Side-chain substitutions in a minibinder for a PilZ domain-containing protein

The target is a PilZ domain-containing protein from Sphingomonadaceae.

Target sequence: MRVLRYSAHQRFAVRRKATIHHEGRRIGSGLLVELSQEGCRIGCLSDAGQSNVLALEISDQVVIKIDGAPPIEGRVRWTEGGILGVRLTHAFHRAELDSLIRTCRGEFDETEAREYGT

Starting binder sequence: SLRERLLKELEESKEEIFKRFPNISEKDRERVEDIFSMLIFLVEESEEDIAEFFKQLENIKNMVIKTVNNPEVAKVLLEVIDSIIKEVKENQ

The predicted pose of the binder on its target:
């Protein structure tokens, strides 16, 4: 219980295609599966991505790119079997996280869908 | 459609795993969620070639082997993936 509260930044399950970049190079692609204010988790789906992710070391800088969102900059927190845990360089503000979760869950911007005066 | 049946099977299989393993470790619970998220994503994609689809399923099987601690949970996950492979092959 106390350990869970100590690490209890709320975590949100998502399902969004992502690419993983290291030293300016795309090293793989996969699925963003979890977001929080301070971190994210990616499952690598390509063979090359799994091998490249296993070669990353803790604290290596990575950039996670998702269509429709700004790049996510972070450092490797851990890797396990092609799954990558990332600590964000800059934690999200709540509004930034909320917007990113909506994008990652395929939710639409309702104001753009309701155009008046056409 | 095959996609709709596979997606329903995936959701039901996930629920059954958590029912069968109510004392699953927090780590293994997270892995099960991650594995099913990736499987659902792959099934929802419609345009990839079938050889790449099967290759990605094999990659997910390797993730299960490498990351799931409880061997009985891993076995059930591998059976789910094998069932998807079989059903897709039967509908080619």

Every structure and outcome described here comes from computational prediction, and none from measurement.

1. What happens if the binder takes Glu33 to Gln and Ser37 to Gln in helix 2, with Gln56 to Phe in helix 3? The result is a large predicted loss, so the starting design remains the running best. Originally, Glu33 has no lasting contact, Ser37 grazes target Val14, Arg15, Leu31 and Val33, and Gln56 just reaches target Leu45. The candidate cannot be placed reliably on the target, and such light contacts do not explain why.

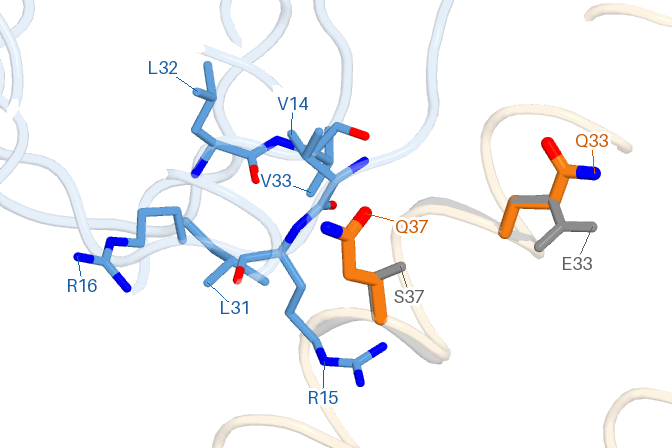
Binder Ser37 to Gln and Glu33 to Gln, overlaid on the earlier pose near target Val14, Arg15, Leu31 and Val33, with old side chains gray, new ones orange and target residues blue. These views use one predicted model apiece and draw its polar contacts as dashes; the text follows the consensus of the predictions, so the two can differ.

2. How about Asp34 to Ala and Glu45 to Leu in helix 2, together with Gln56 to Arg? This too brings a large predicted loss and is dropped. Binder Asp34 normally rests against target Val33 and forms a salt bridge with target Arg41, while binder Glu45 only brushes target Lys17. Alanine cannot keep that bridge, a plausible cause, but with three substitutions and an uncertain pose the blame cannot be assigned.

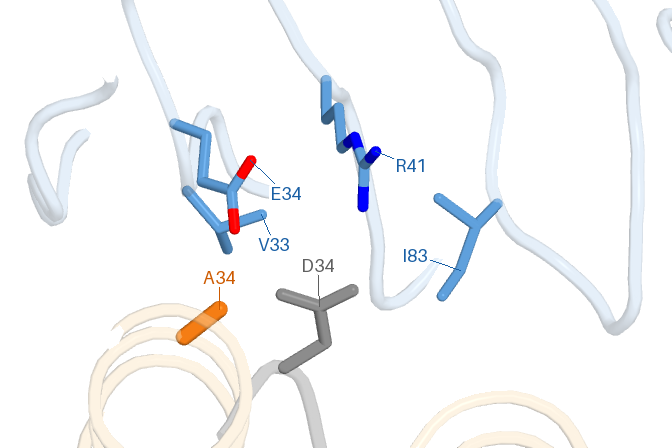
Binder Asp34 to Ala, with target Val33, Glu34, Arg41 and Ile83.

3. What does Asn59 to Lys do on its own, in helix 3? It gives a predicted loss, and Asn59 stays. The asparagine hydrogen-bonds to the target at Asp47 and the Leu45 backbone, and lies against target Gln50. Lysine bonds only to the backbone of target Leu45 and Ser46, making no salt bridge with Asp47 despite their opposite charges. The short amide seems better matched to this spot.

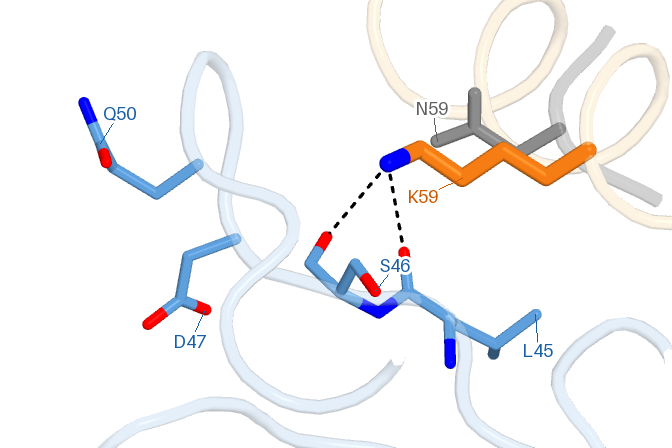
Binder Asn59 to Lys, with target Leu45, Ser46, Asp47 and Gln50.

4. One turn further along helix 3, what follows from Met63 to Ser? A loss is predicted, so methionine is retained. Met63 sits against target Cys44, whereas serine hydrogen-bonds to target Gln50 and the Gly81 backbone. Elsewhere, binder Met38 leaves target Leu31, and binder Glu44 loses its salt bridge to target Arg15. The new polar bonds apparently do not repay the contacts given up.

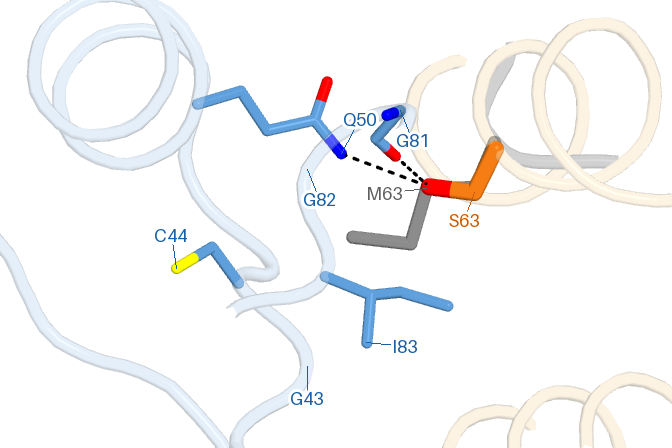
Binder Met63 to Ser, with target Cys44, Gln50 and Gly81.

5. And if the same position grows instead, with Met63 to Phe? The predicted loss is large, and the candidate is set aside. No dependable pose emerges to show what becomes of the contact with target Cys44. Taken with the serine result, this suggests a site that favors a nonpolar side chain flexible enough to fit where a rigid ring may not.

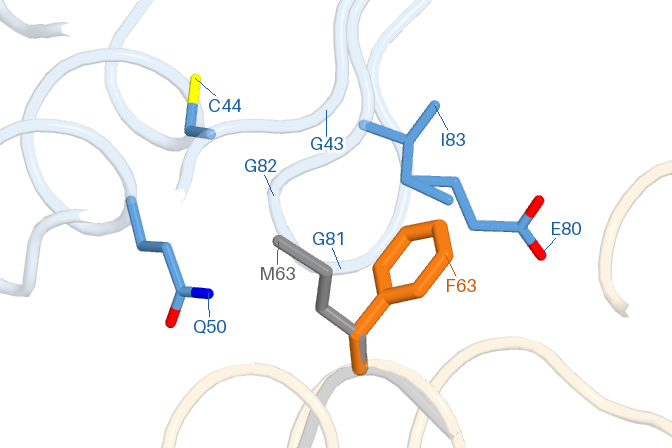
Binder Met63 to Phe, overlaid on the earlier pose near target Cys44, Gly81, Gly82 and Ile83.

6. What comes of Lys27 to Tyr and Glu30 to Tyr in helix 2, combined with Asn59 to Lys? Together they produce a large predicted loss, and none is kept. In the running best, Lys27 pairs with target Glu80, and Glu30 with target Arg11 and Arg41. The candidate's placement is uncertain, but neutral tyrosines cannot make those salt bridges. That probably adds to the cost already seen for Lys59 alone.

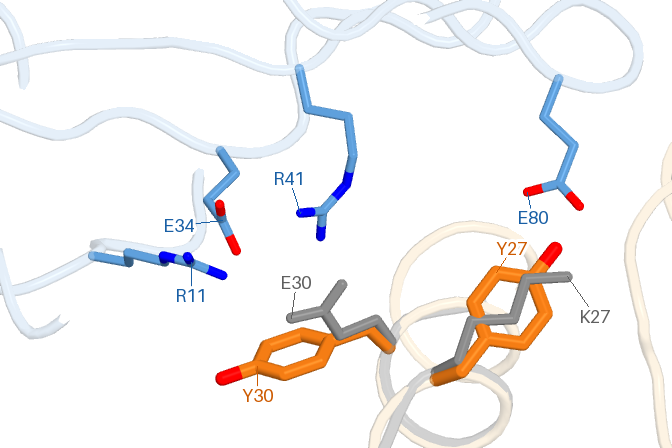
Binder Glu30 to Tyr and Lys27 to Tyr, overlaid on the earlier pose near target Arg11, Glu34, Arg41 and Glu80.

7. How does the binder fare with Phe41 to Gln and Leu42 to Met in helix 2, plus Met63 to Val? It suffers a large predicted loss, leaving the running best unchanged. Binder Phe41 lies across target Arg15, Lys17, Leu31 and Leu45, while Leu42 only skims that last leucine. Polar glutamine may cover the leucines poorly, but position 63 is sensitive too, and there is no trustworthy pose to help separate the causes.

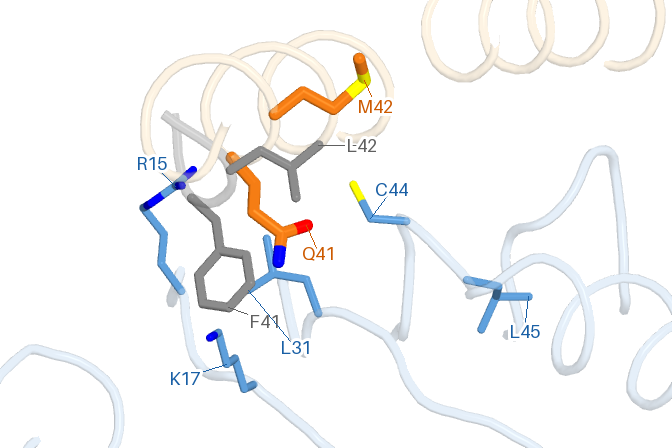
Binder Phe41 to Gln and Leu42 to Met, with target Arg15, Lys17, Leu31 and Leu45.

8. What if the charges on helix 2 shift, through Lys27 to Gln and Arg31 to Glu? Again the prediction is a large loss, and both are discarded. Each original residue forms a salt bridge with target Glu80, although Arg31 also sits near the similarly charged target Arg41. The candidate finds no convincing position. Removing both partners of Glu80 and putting an acid beside it likely outweighs any relief near Arg41.

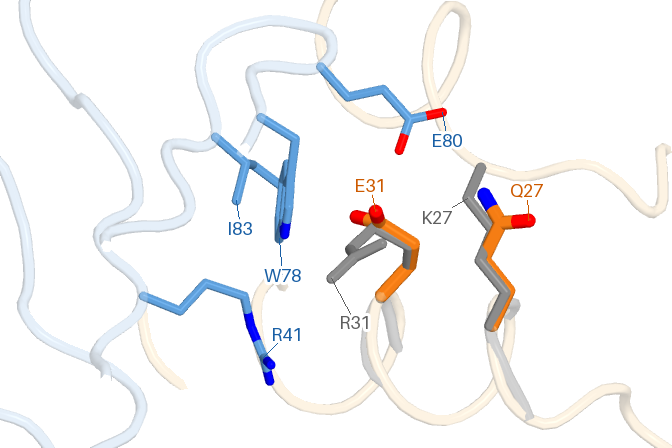
Binder Arg31 to Glu and Lys27 to Gln, overlaid on the earlier pose near target Arg41, Trp78 and Glu80.

9. What does Glu33 to Gln do by itself? It yields a predicted gain and becomes the running best. Neither side chain holds a steady contact with the target in this comparison, so contacts do not explain the result. Chemically, the substitution removes a negative charge from helix 2 while keeping nearly the same shape.

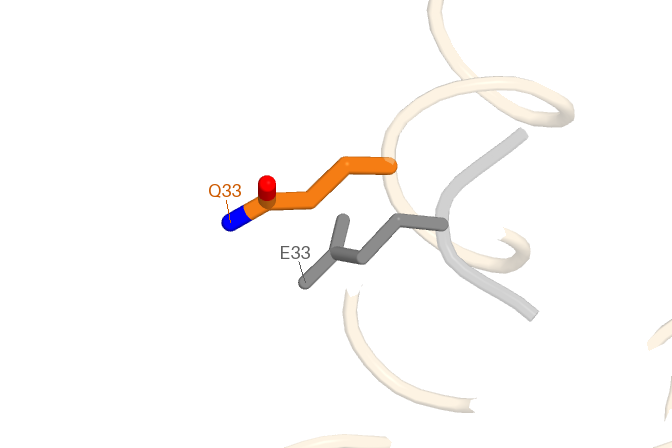
Binder Glu33 to Gln, with no target residue near enough to be drawn.

10. With Gln33 in place, what is the effect of Ile40 to Ala, Phe41 to Val and Gln56 to Tyr? The combination is a predicted loss and goes no further. In helix 2, Ile40 leans on target Arg15, which alanine hardly reaches. Val41 meets target Arg15 and Leu31 but gives up the ring's contacts with target Lys17 and Leu45. Tyr56 gains packing against target Leu45 and Ser46, binder Glu45 pairs with target Lys17, and binder Met63 reaches target Gly82. Shrinking the helix 2 side chains may cost more than these additions supply.

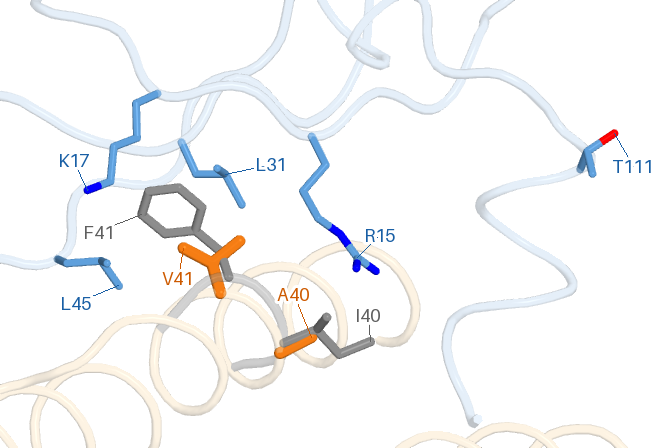
Binder Phe41 to Val and Ile40 to Ala, with target Arg15, Lys17, Leu31 and Leu45.

11. Where do Ser37 to Gln and Phe41 to Tyr lead? They lead to a predicted gain, and both join the running best. Ser37 simply rests on target Arg15, whereas the longer glutamine hydrogen-bonds to Arg15 and the target's Val14 backbone and also presses against target Val33. Tyr41 keeps a ring on target Leu31 and Leu45, though it leaves Lys17. Binder Lys55 and Asn59 lose their packing against target Asp47 and Gln50, respectively. The new hydrogen bonds are a likely benefit, but neither substitution is tested alone.

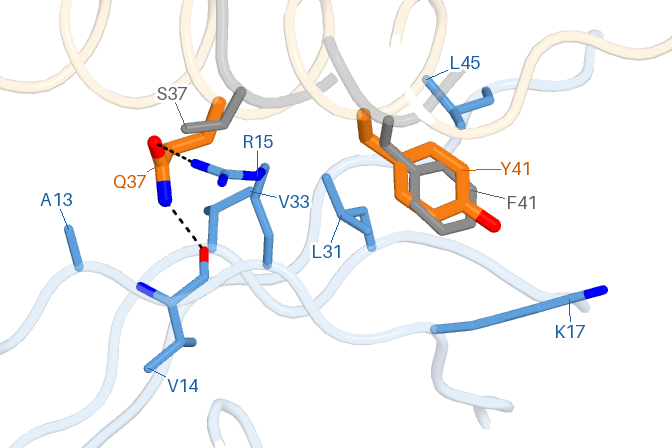
Binder Phe41 to Tyr and Ser37 to Gln, with target Val14, Arg15, Leu31, Val33 and Leu45.

12. What about Pro22 to Ala in a binder loop, along with Ile40 to Leu and Gln56 to Phe? A gain is predicted, and all three carry forward. Position 22 has no lasting target contact either way, and Leu40 touches target Arg15 as isoleucine does. Phe56 settles against target Leu45 and Ser46, where glutamine only grazes the leucine. Target Asp47 also gains a salt bridge from binder Lys55 and a hydrogen bond from binder Asn59. Fuller cover of Leu45 may contribute, though the credit belongs to the group. Notice that the running best now contains every substitution from the first candidate, so their effect evidently depends on the surrounding sequence.

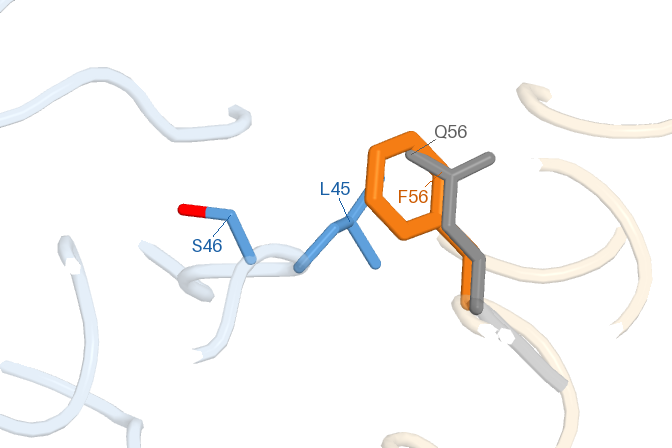
Binder Gln56 to Phe, with target Leu45 and Ser46.

13. What changes with Ile50 to Leu in helix 3? The prediction stays about level, and the running best keeps isoleucine. Neither residue engages the target steadily, and the two are nonpolar and equal in size, which is consistent with so little effect.

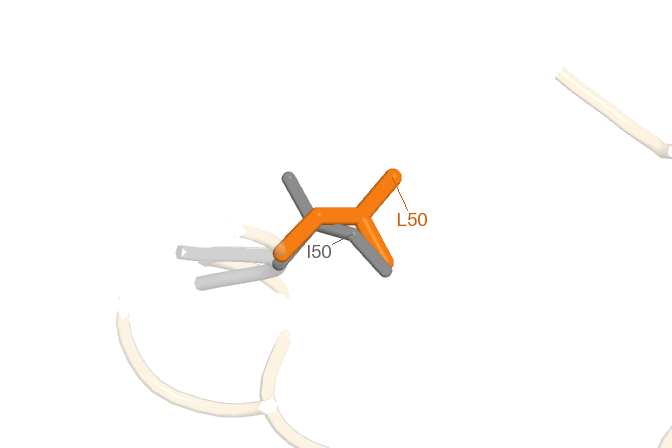
Binder Ile50 to Leu, with no target residue near enough to be drawn.

14. How does Asp34 to Glu turn out? It causes a large predicted loss, so aspartate remains. Binder Asp34 touches target Val33 and bridges to target Arg41 while sitting close to the target's own Glu34. With glutamate, the binder has no reliable placement. The charge is unchanged, so the extra length may misalign the bridge or bring the two acids too close.

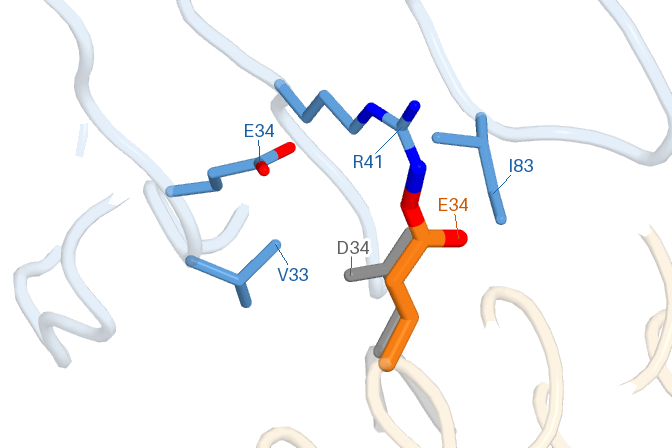
Binder Asp34 to Glu, with target Val33, Glu34, Arg41 and Ile83.

15. What results from Glu30 to Gln and Glu44 to Ala, both in helix 2? The pair shows a predicted loss and is not adopted. Gln30 still lies against target Arg41 but lacks glutamate's salt bridges to it and to target Arg11. Ala44 gives up the bridge to target Arg15. Binder Asp34 is no longer close to target Glu34, yet the missing charge pairs appear to matter more, in shares that cannot be separated.

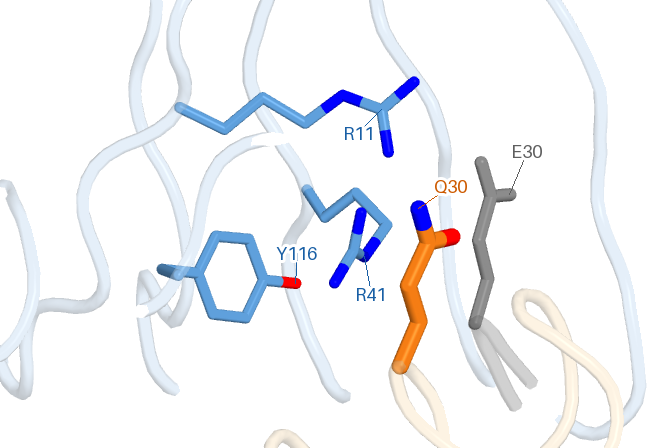
Binder Glu30 to Gln, with target Arg11, Arg41 and Tyr116.

16. What does Phe56 to Pro do to the design? The answer is a predicted loss, and phenylalanine stays. Its ring covers target Leu45 and Ser46, while proline scarcely meets Leu45. Binder Glu26 also loses a salt bridge to target Arg11, although binder Asp34 no longer crowds target Glu34. Reduced packing is a likely reason, and proline's tendency to disturb helices may add to it.

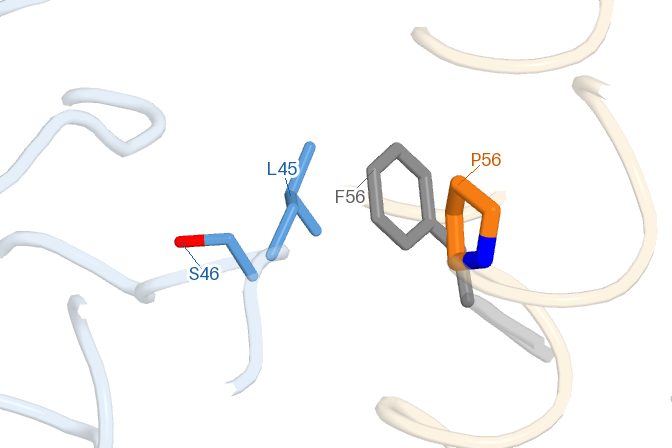
Binder Phe56 to Pro, with target Leu45 and Ser46.

The overall best is candidate 12, a large predicted gain over the start, with a confidently modelled interface. It carries Pro22 to Ala, Glu33 to Gln, Ser37 to Gln, Ile40 to Leu, Phe41 to Tyr and Gln56 to Phe.

Final binder sequence: SLRERLLKELEESKEEIFKRFANISEKDRERVQDIFQMLLYLVEESEEDIAEFFKFLENIKNMVIKTVNNPEVAKVLLEVIDSIIKEVKENQ

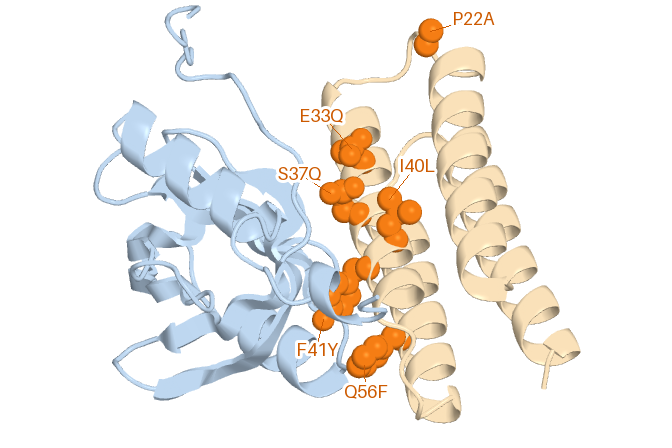
The whole final complex, with the target pale blue, the binder pale orange and the side chains that differ from the start as orange spheres.

What, then, does this target want from a binder? Along helix 2, the predictions favor complementary charges: acids at positions 26, 30, 34 and 44 facing target Arg11, Arg41 and Arg15, with the short aspartate at 34, and bases at 27 and 31 facing target Glu80. They also favor neutral Gln33, which touches target Ala13 in the final model, and designs in which Gln37 hydrogen-bonds to target Val14 and Arg15 while Leu40 rests against that arginine.

Around target Leu31 and Leu45, the favored design offers nonpolar cover from aromatic rings at 41 and 56, alongside the untested Met38 and Ile60. Helix 3 does best with Asn59 for hydrogen bonding and flexible Met63 for packing. The predictions argue against removing the salt bridges, lengthening Asp34, shrinking 40 and 41 together, or placing proline at 56, lysine at 59, or serine or phenylalanine at 63.